The target is a DUF1971 domain-containing protein from Nisaea.

Target sequence: MSTGTGARPALPPGAQHYSSSPRFTEVTVPAKLTGLHRTKPGVWGRLVVEEGALTFIEPGPAEYTDRLAAGEVEVIAPERPHRVAVDGPVVFLVEFYRE

Starting minibinder sequence: ESFEEFFERLMEQALKEFEELLKDIEADGGSRTSEEYQKLLDEVVEEVASELRRRGFSREEIVKLMKKFANEFLDKLLNINFKDDEEEE

A model of the two together, with the target as the first chain:
């Protein structure tokens, strides 16, 4: 379930996967991901939830939140500030793409 | 050996392996797959958890140490593709 308005970003047609993070769990998720962060210029991400659930958050006056369950994905556009909230069991990873 | 000596030895060994892998990933511009990192992470986590259980550490103590480990090692990997807002001028 998500809140907020506006079109969500989509990977450009020419973006190619070049790297992935390890899998994280509610025990191993680092503070860098639960704190506010962004990708470097030109770097797209796909936040992939494999088990359990977490909440993706883009803060701001019109804060966007999206609860992701197993099999669901959130696209992360370059340089957009975001974080995850982990409040229970989860297995997830981030895939990185660039054009 | 004491817990502190065990932990220091394990951290030194793991740090060396992670640093070698991280250098390879940085040299490829972040192109390495997560599988090699995942393998190393799983091995270290299981080794720490198994030894702490053998020594009678509580689940709370084990989880606390796992989070400390994750924060120290995985942050460097993530800095290849992410940056904190605090690092921006």
């Amino acid at each position: 379930m998500s809140t907020g308005t506006g079109a969500r970003p989509a990977l450009p047609p020419g973006a190619q996967h070049y790297s992935s993070s390890p899998r994280f769990t509610e025990v191993t998720v680092p503070a860098k991901l639960t704190g506010l962060h962004r990708t470097k210029p030109g770097v797209w991400g796909r936040l992939v939830v494999e088990e359990g659930a977490l909440t993706f958050i883009e803060p701001g006056p019109a804060e966007y939140t999206d609860r992701l369950a197993a099999g669901e994905v959130e696209v992360i556009a370059p340089e957009r500030p975001h974080r995850v909230a982990v409040d229970g069991p989860v297995v997830f990873l981030v895939e990185f793409y660039r054009e | 050996e004491s817990f502190e000596e065990f932990f220091e030895r394990l951290m030194e060994q793991a740090l060396k392996e992670f640093e070698e892998l991280l250098k390879d990933i940085e040299a490829d511009g972040g192109s390495r797959t997560s599988e090699e990192y995942q393998k190393l992470l799983d091995e270290v986590v299981e080794e720490v958890a198994s030894e702490l259980r053998r020594r009678g550490f509580s689940r709370e103590e084990i989880v606390k140490l796992m989070k400390k480990f994750a924060n120290e090692f995985l942050d460097k990997l993530l800095n290849i593709n992410f940056k904190d807002d605090e690092e921006e001028e």

Every structure and outcome described here is a computed view of the interface, not a laboratory measurement.

Mutating binder Ser34 to Asn, Asn81 to Phe, Phe82 to Leu and Asp85 to Trp is predicted to make binding weaker. In the starting design, Ser34 hydrogen-bonds to the backbone of target Ser21, Asn81 hydrogen-bonds to target Tyr18, and Phe82 lies among target Lys32, Leu33, His37, Arg38, Thr39 and Phe96. A Phe side chain cannot reproduce the Asn81 bond, but the variant cannot be placed reliably on the target, so the cause is uncertain. The starting design remains the incumbent, the best so far.

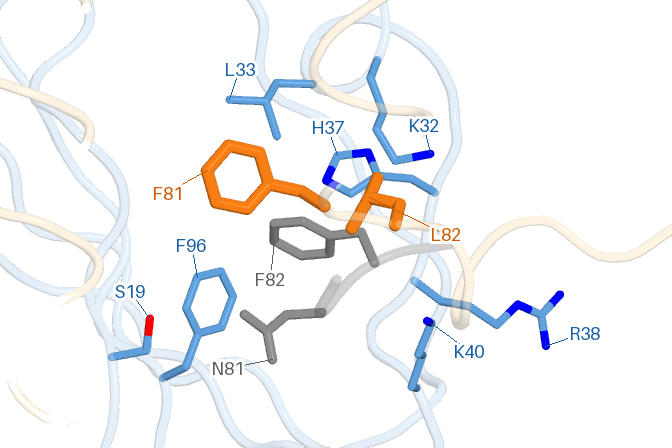
Binder Asn81 to Phe and Phe82 to Leu are overlaid on the earlier pose, with old side chains gray, new ones orange and target residues, including Leu33, His37 and Phe96, blue. Dashes in these pictures mark polar contacts in a single prediction; a bond that most other predictions lack is treated as absent in the text.

Judged against the incumbent, the variant with Val63 to Ser and Leu78 to Met has a looser predicted hold. Both positions lie in the binder's third helix, where Val63 makes no lasting contact and Leu78 rests against target Phe24, Pro30, Lys32 and Leu33. Flexible Met may fit this largely hydrophobic patch less well, although there is no dependable model of the complex to confirm it.

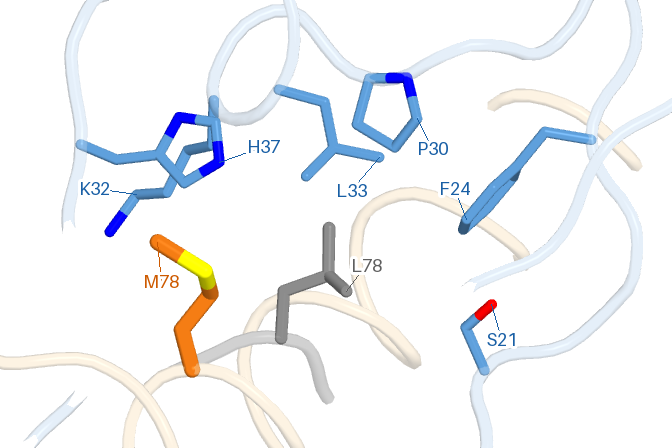
Binder Leu78 to Met is shown with target Phe24, Pro30, Lys32 and Leu33.

After Ser31 to Ile, Leu41 to Asp and Phe82 to Asp, predicted binding deteriorates. In the binder's second helix, Ser31 and Leu41 only graze the target, whereas Phe82, on the binder's strand, is extensively engaged. Placing a carboxylate near target Leu33 and Phe96 is a plausible cost, but the variant's binding mode is unresolved.

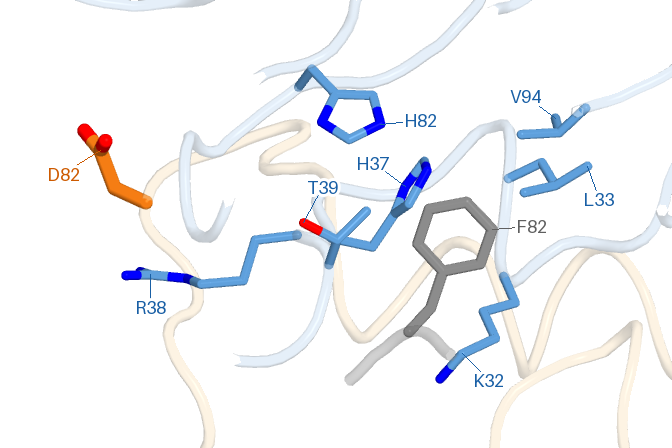
Binder Phe82 to Asp is overlaid on the earlier pose beside target Leu33, His37 and Thr39.

For Leu41 to Trp, Val63 to Asp and Asn81 to Tyr, the computed binding verdict is favorable. Tyr81, at the end of the third helix, keeps the backbone hydrogen bond with target Lys40 and the contacts with target Tyr18 and Phe96, while trading a hydrogen bond to Tyr18 for one to target Ser19. A ring bearing a hydroxyl plausibly suits this mixed aromatic and polar surface. Asp63 meets target Val27 and Trp41 brushes target Thr28, so the gain cannot be assigned to one mutation. All three are carried forward.

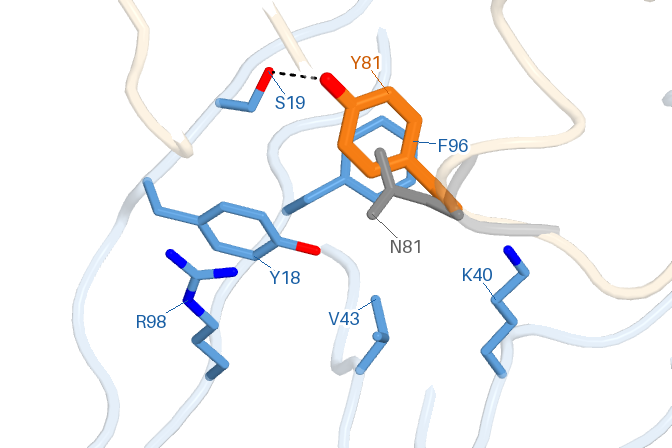
Binder Asn81 to Tyr is shown with target Tyr18, Ser19, Lys40 and Phe96.

Adding Ser34 to Leu, Lys67 to Phe, Asn79 to Tyr and Phe82 to Glu is expected to make binding much weaker. The mutations replace side chains that hydrogen-bond to the target: Ser34 to its Ser19, Lys67 to its backbone at Glu26, Val27 and Val29, and Asn79 to its Lys32. They also put a charge at binder position 82. Either kind of change could be costly, but no trustworthy placement emerges to distinguish them, and the incumbent stands.

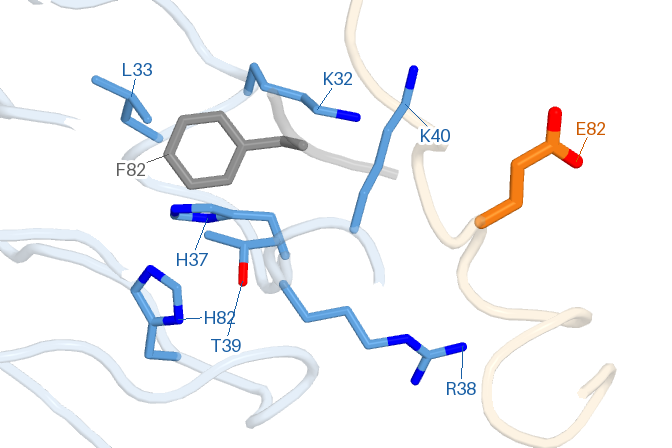
Binder Phe82 to Glu is overlaid on the earlier pose beside target Lys32, Leu33 and His37.

Relative to the incumbent, the variant with Gly29 to Pro, Glu36 to Lys, Leu77 to Phe and Phe82 to Ile has a firmer modelled hold. In a binder loop, Pro29 exchanges a backbone hydrogen bond to target Arg98 for packing against target Tyr18. Phe77, in the third helix, covers target Ser20, Ser21 and Pro22, where Leu reaches only Pro22. Ile82 retains just target Lys32 and His37, and Lys36 has no steady partner. The added packing may outweigh the smaller footprint at position 82, and all four mutations are kept.

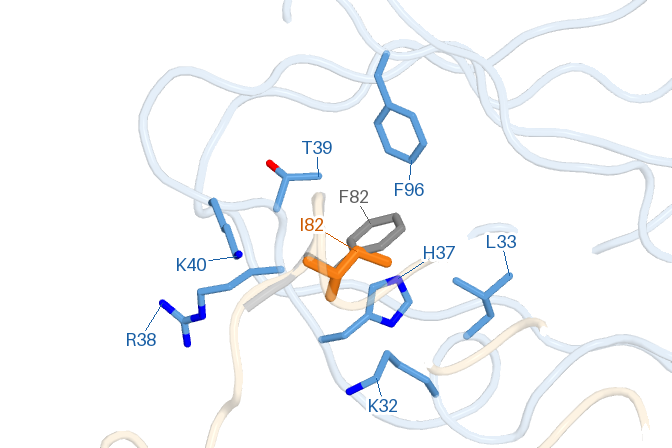
Binder Phe82 to Ile is shown with target Lys32, Leu33, His37 and Phe96.

With Lys67 to Arg, Leu78 to Glu and Tyr81 to Gly, predicted binding deteriorates sharply. Glu78 loses the hydrophobic patch of target Phe24, Pro30 and Leu33, and Gly81 keeps only the backbone bond with target Lys40. Arg67 bonds to the backbone of target Val27 instead of Val29, and the binder shifts position. Stripping nonpolar surface from positions 78 and 81 together is the likeliest explanation.

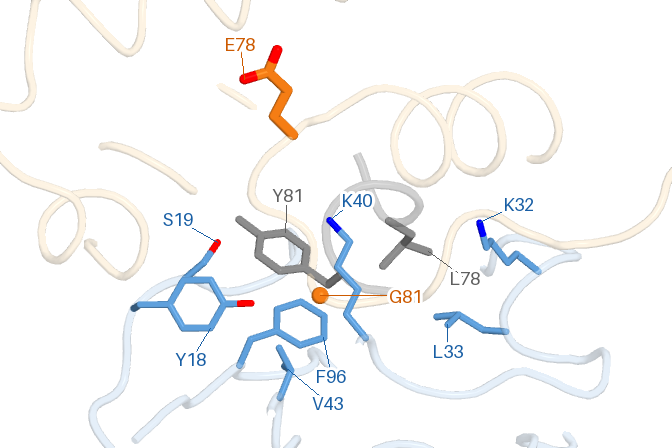
Binder Tyr81 to Gly and Leu78 to Glu are shown with target Tyr18, Leu33, Lys40 and Phe96.

For Gly30 to Gln and Gln38 to Thr, the predicted effect on binding is neutral. Gln30 gains contact with target Arg98, while the shorter Thr38, in the second helix, stays against target Pro22 but loses the hydrogen bond to the backbone of target Ser21. The changes may offset each other, and neither is retained.

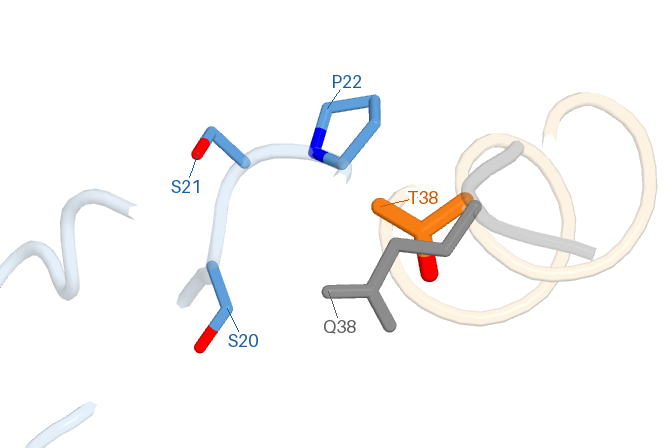
Binder Gln38 to Thr is shown with target Ser20, Ser21 and Pro22.

Introducing Leu74 to Ile and Tyr81 to Arg is predicted to weaken binding. Ile74, in the third helix, touches target Pro22, Phe24 and Pro30 just as Leu does. Arg81 preserves the hydrogen bonds to target Ser19 and Lys40, but the binder moves, and both this residue and binder Pro29 lose target Tyr18. This suggests that hydrogen bonding does not replace aromatic packing here, although Ile74 may also contribute.

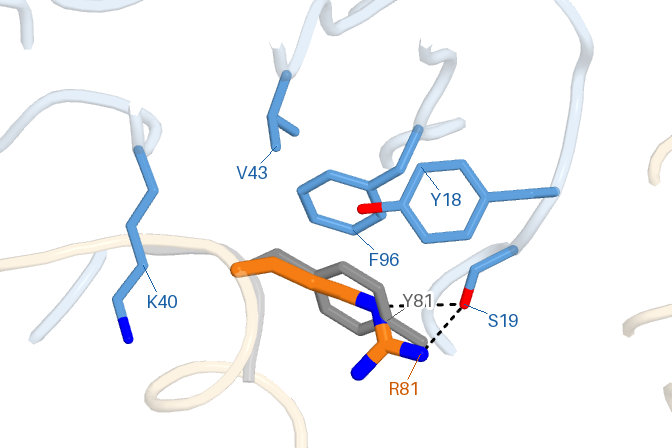
Binder Tyr81 to Arg is shown with target Tyr18, Ser19 and Phe96.

Compared with the incumbent, the variant with Gly30 to Tyr, Tyr37 to Met, Tyr81 to Glu and Ile82 to Leu has a looser computed hold. Tyr30 finds no stable partner, Met37 keeps target Pro22, Glu81 hydrogen-bonds to target Tyr18 instead of Ser19, and Leu82 adds target Thr39 and Phe96. These contacts do not clearly explain the loss. One possibility is the cost of partly burying a charge at position 81 against aromatic rings.

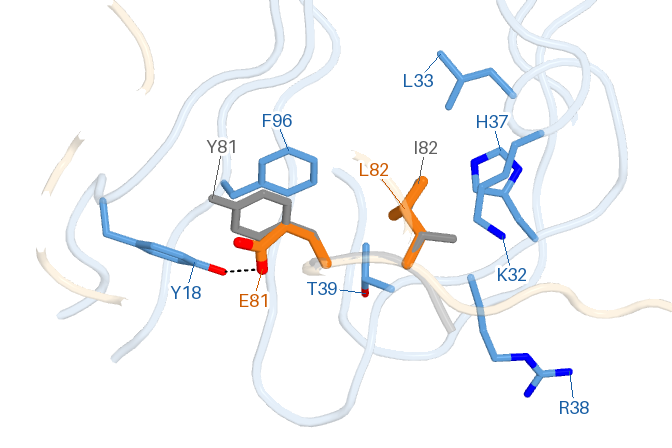
Binder Tyr81 to Glu and Ile82 to Leu are shown with target Tyr18, His37, Thr39 and Phe96.

After Ala70 to Leu and Ile82 to Val, modelled binding declines. Ala70, in the third helix, sits against target Thr28, but Leu70 makes no steady contact. Binder Trp41 also loses Thr28, and binder Asn71 loses its bond to the backbone of target Ala31. Because Val82 keeps its partners and adds target Thr39 and Phe96, excess bulk at position 70 is the more likely cause. Neither mutation is kept.

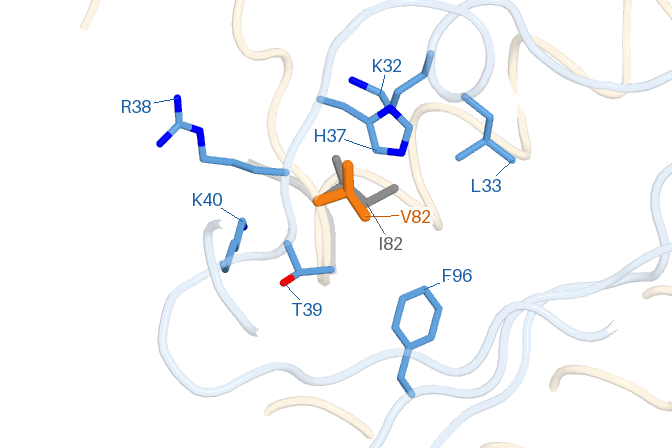
Binder Ile82 to Val is shown with target Lys32, His37, Thr39 and Phe96.

For Asp75 to Glu and Ile80 to Thr, both in the third helix, the computed binding verdict is neutral. The longer Glu75 reaches target Pro30 and hydrogen-bonds to the backbone of target Ala31 and Lys32. Thr80 keeps the bond to target Lys40, which uses the binder's backbone. The extra contacts bring no evident net benefit, and the incumbent is unchanged.

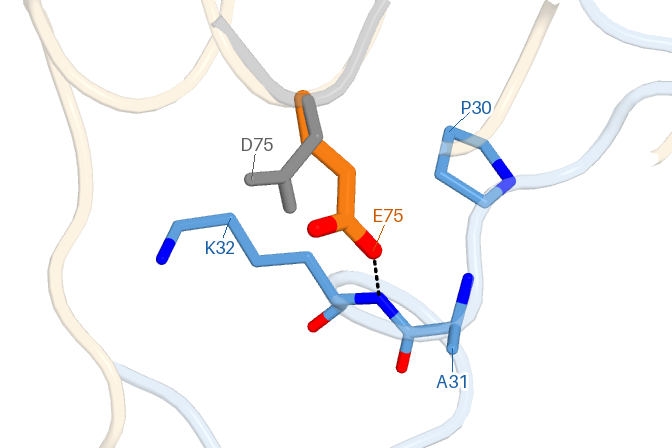
Binder Asp75 to Glu is shown with target Pro30, Ala31 and Lys32.

Adding Ser31 to Leu and Lys67 to Arg is expected to make binding tighter. Whereas Ser31 only skims target Tyr18, Leu31 lies along target His17, Tyr18 and Ser19 and forms a backbone-to-backbone hydrogen bond with Tyr18. Nearby, binder Ser34 engages target Ser19 and Ser20. Arg67 gives up the bond to target Val29 and scarcely reaches target Val27, so the gain probably comes from Leu31 settling on the target strand. Both mutations enter the incumbent.

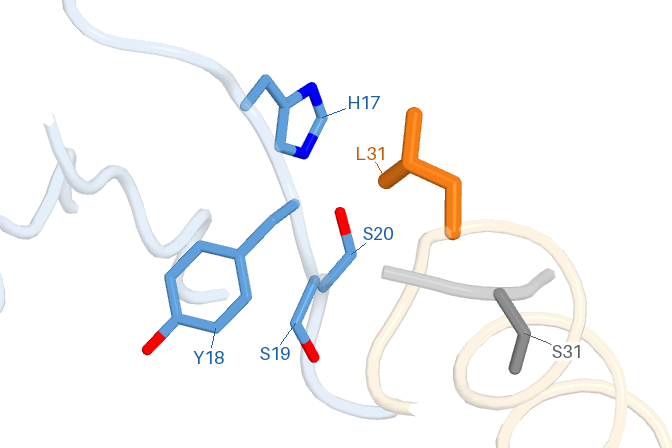
Binder Ser31 to Leu is shown with target His17, Tyr18, Ser19 and Ser20, the old binder overlaid on the new pose.

Against this incumbent, the variant with Ile82 to Val and Asp84 to Ser has a firmer predicted hold. On the binder's strand, Val82 keeps target Lys32 and His37 and exchanges target Arg38 and Thr39 for Phe96. Ser84 forfeits a salt bridge to target Lys32 and makes only glancing contacts. These changes offer no clear reason for the improvement, but they support the view that Leu70 is the liability in the earlier Val82 variant. Both mutations are carried forward.

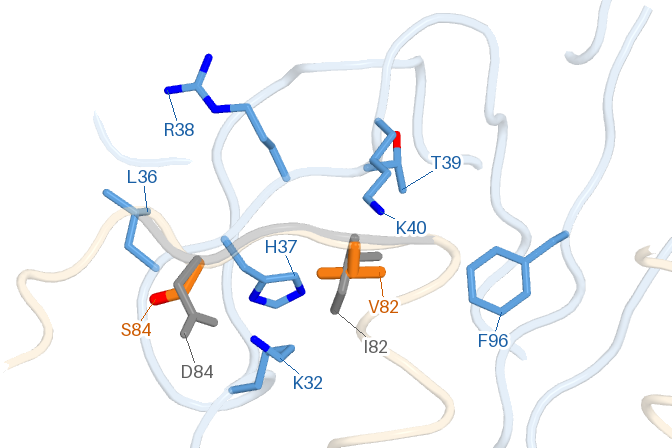
Binder Ile82 to Val and Asp84 to Ser are shown with target Lys32, Leu36, His37 and Phe96.

Following Gly30 to Ser and Asp75 to Gly, predicted binding improves. Ser30 lightly touches target Tyr18 and Ser19, and Gly75 loses a salt bridge to target Lys32. Binder Val82 regains target Arg38 and Thr39 while leaving Phe96. The contacts do not account for the gain, although exposed salt bridges often contribute little because water competes for both charges. This variant becomes the incumbent.

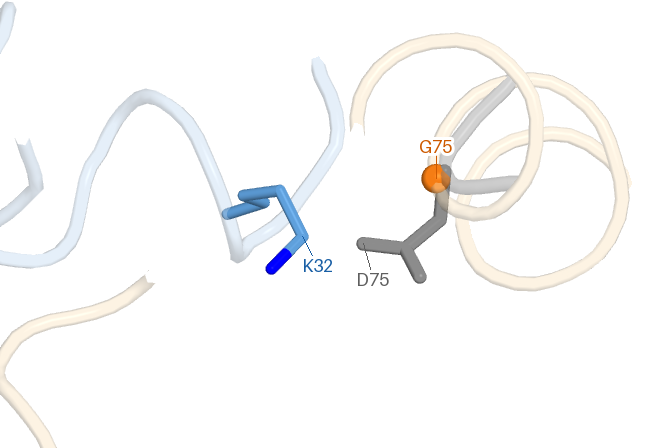
Binder Asp75 to Gly is shown with target Lys32.

For Asn79 to Ser and Val82 to Ile, the modelled binding verdict is neutral. Ser79 reproduces the hydrogen bonds to target Lys32 and Lys40, and Ile82 keeps target Lys32, His37 and Thr39, though not Arg38. Both mutations conserve the local chemistry, which probably explains the similar result, and neither is adopted.

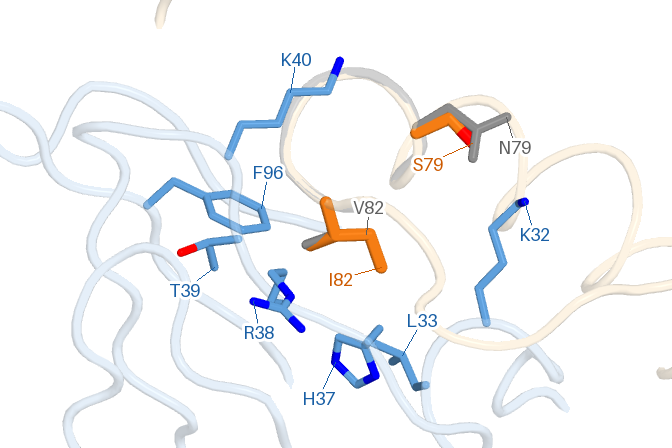
Binder Val82 to Ile and Asn79 to Ser are shown with target Lys32, His37, Thr39 and Lys40.

The incumbent is therefore the best design overall, with a confidently modelled interface and far better predicted binding than the start. Its new residues are Pro29, Ser30, Leu31, Lys36, Trp41, Asp63, Arg67, Gly75, Phe77, Tyr81, Val82 and Ser84.

Final sequence: ESFEEFFERLMEQALKEFEELLKDIEADPSLRTSEKYQKLWDEVVEEVASELRRRGFSREEIDKLMRKFANEFLGKFLNIYVKSDEEEE

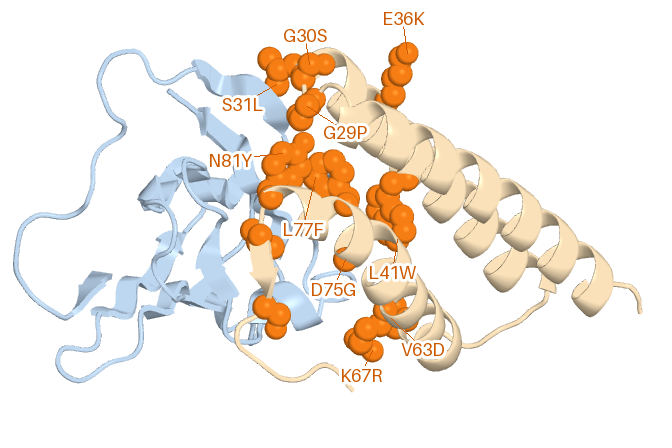
The final complex is shown with the target pale blue, the binder pale orange and the side chains that differ from the start as orange spheres.

The predictions favor a binder that combines nonpolar packing with backbone hydrogen bonds, although each residue preference is inferred from mutations made in groups. Around target Tyr18, they favor Pro29, Leu31 and an aromatic, hydrogen-bonding Tyr81 on the binder. The target's Pro22, Phe24, Pro30 and Leu33 suit hydrophobic side chains such as binder Leu74, Phe77 and Leu78, while target Thr28 suits the small binder Ala70. Binder position 79 accepts a small polar Asn or Ser, and position 82 a compact, branched Val or Ile. The binder's backbone at positions 79 to 81, 83 and 85 secures target Lys40, Arg38 and Leu36, respectively.

Salt bridges from binder positions 75 and 84 to target Lys32 appear dispensable. The binder changes to avoid, judging by the variants predicted to bind more weakly, are acidic residues at 78 or 82, added bulk at 70, and replacement of Tyr81 by Gly or a charged residue.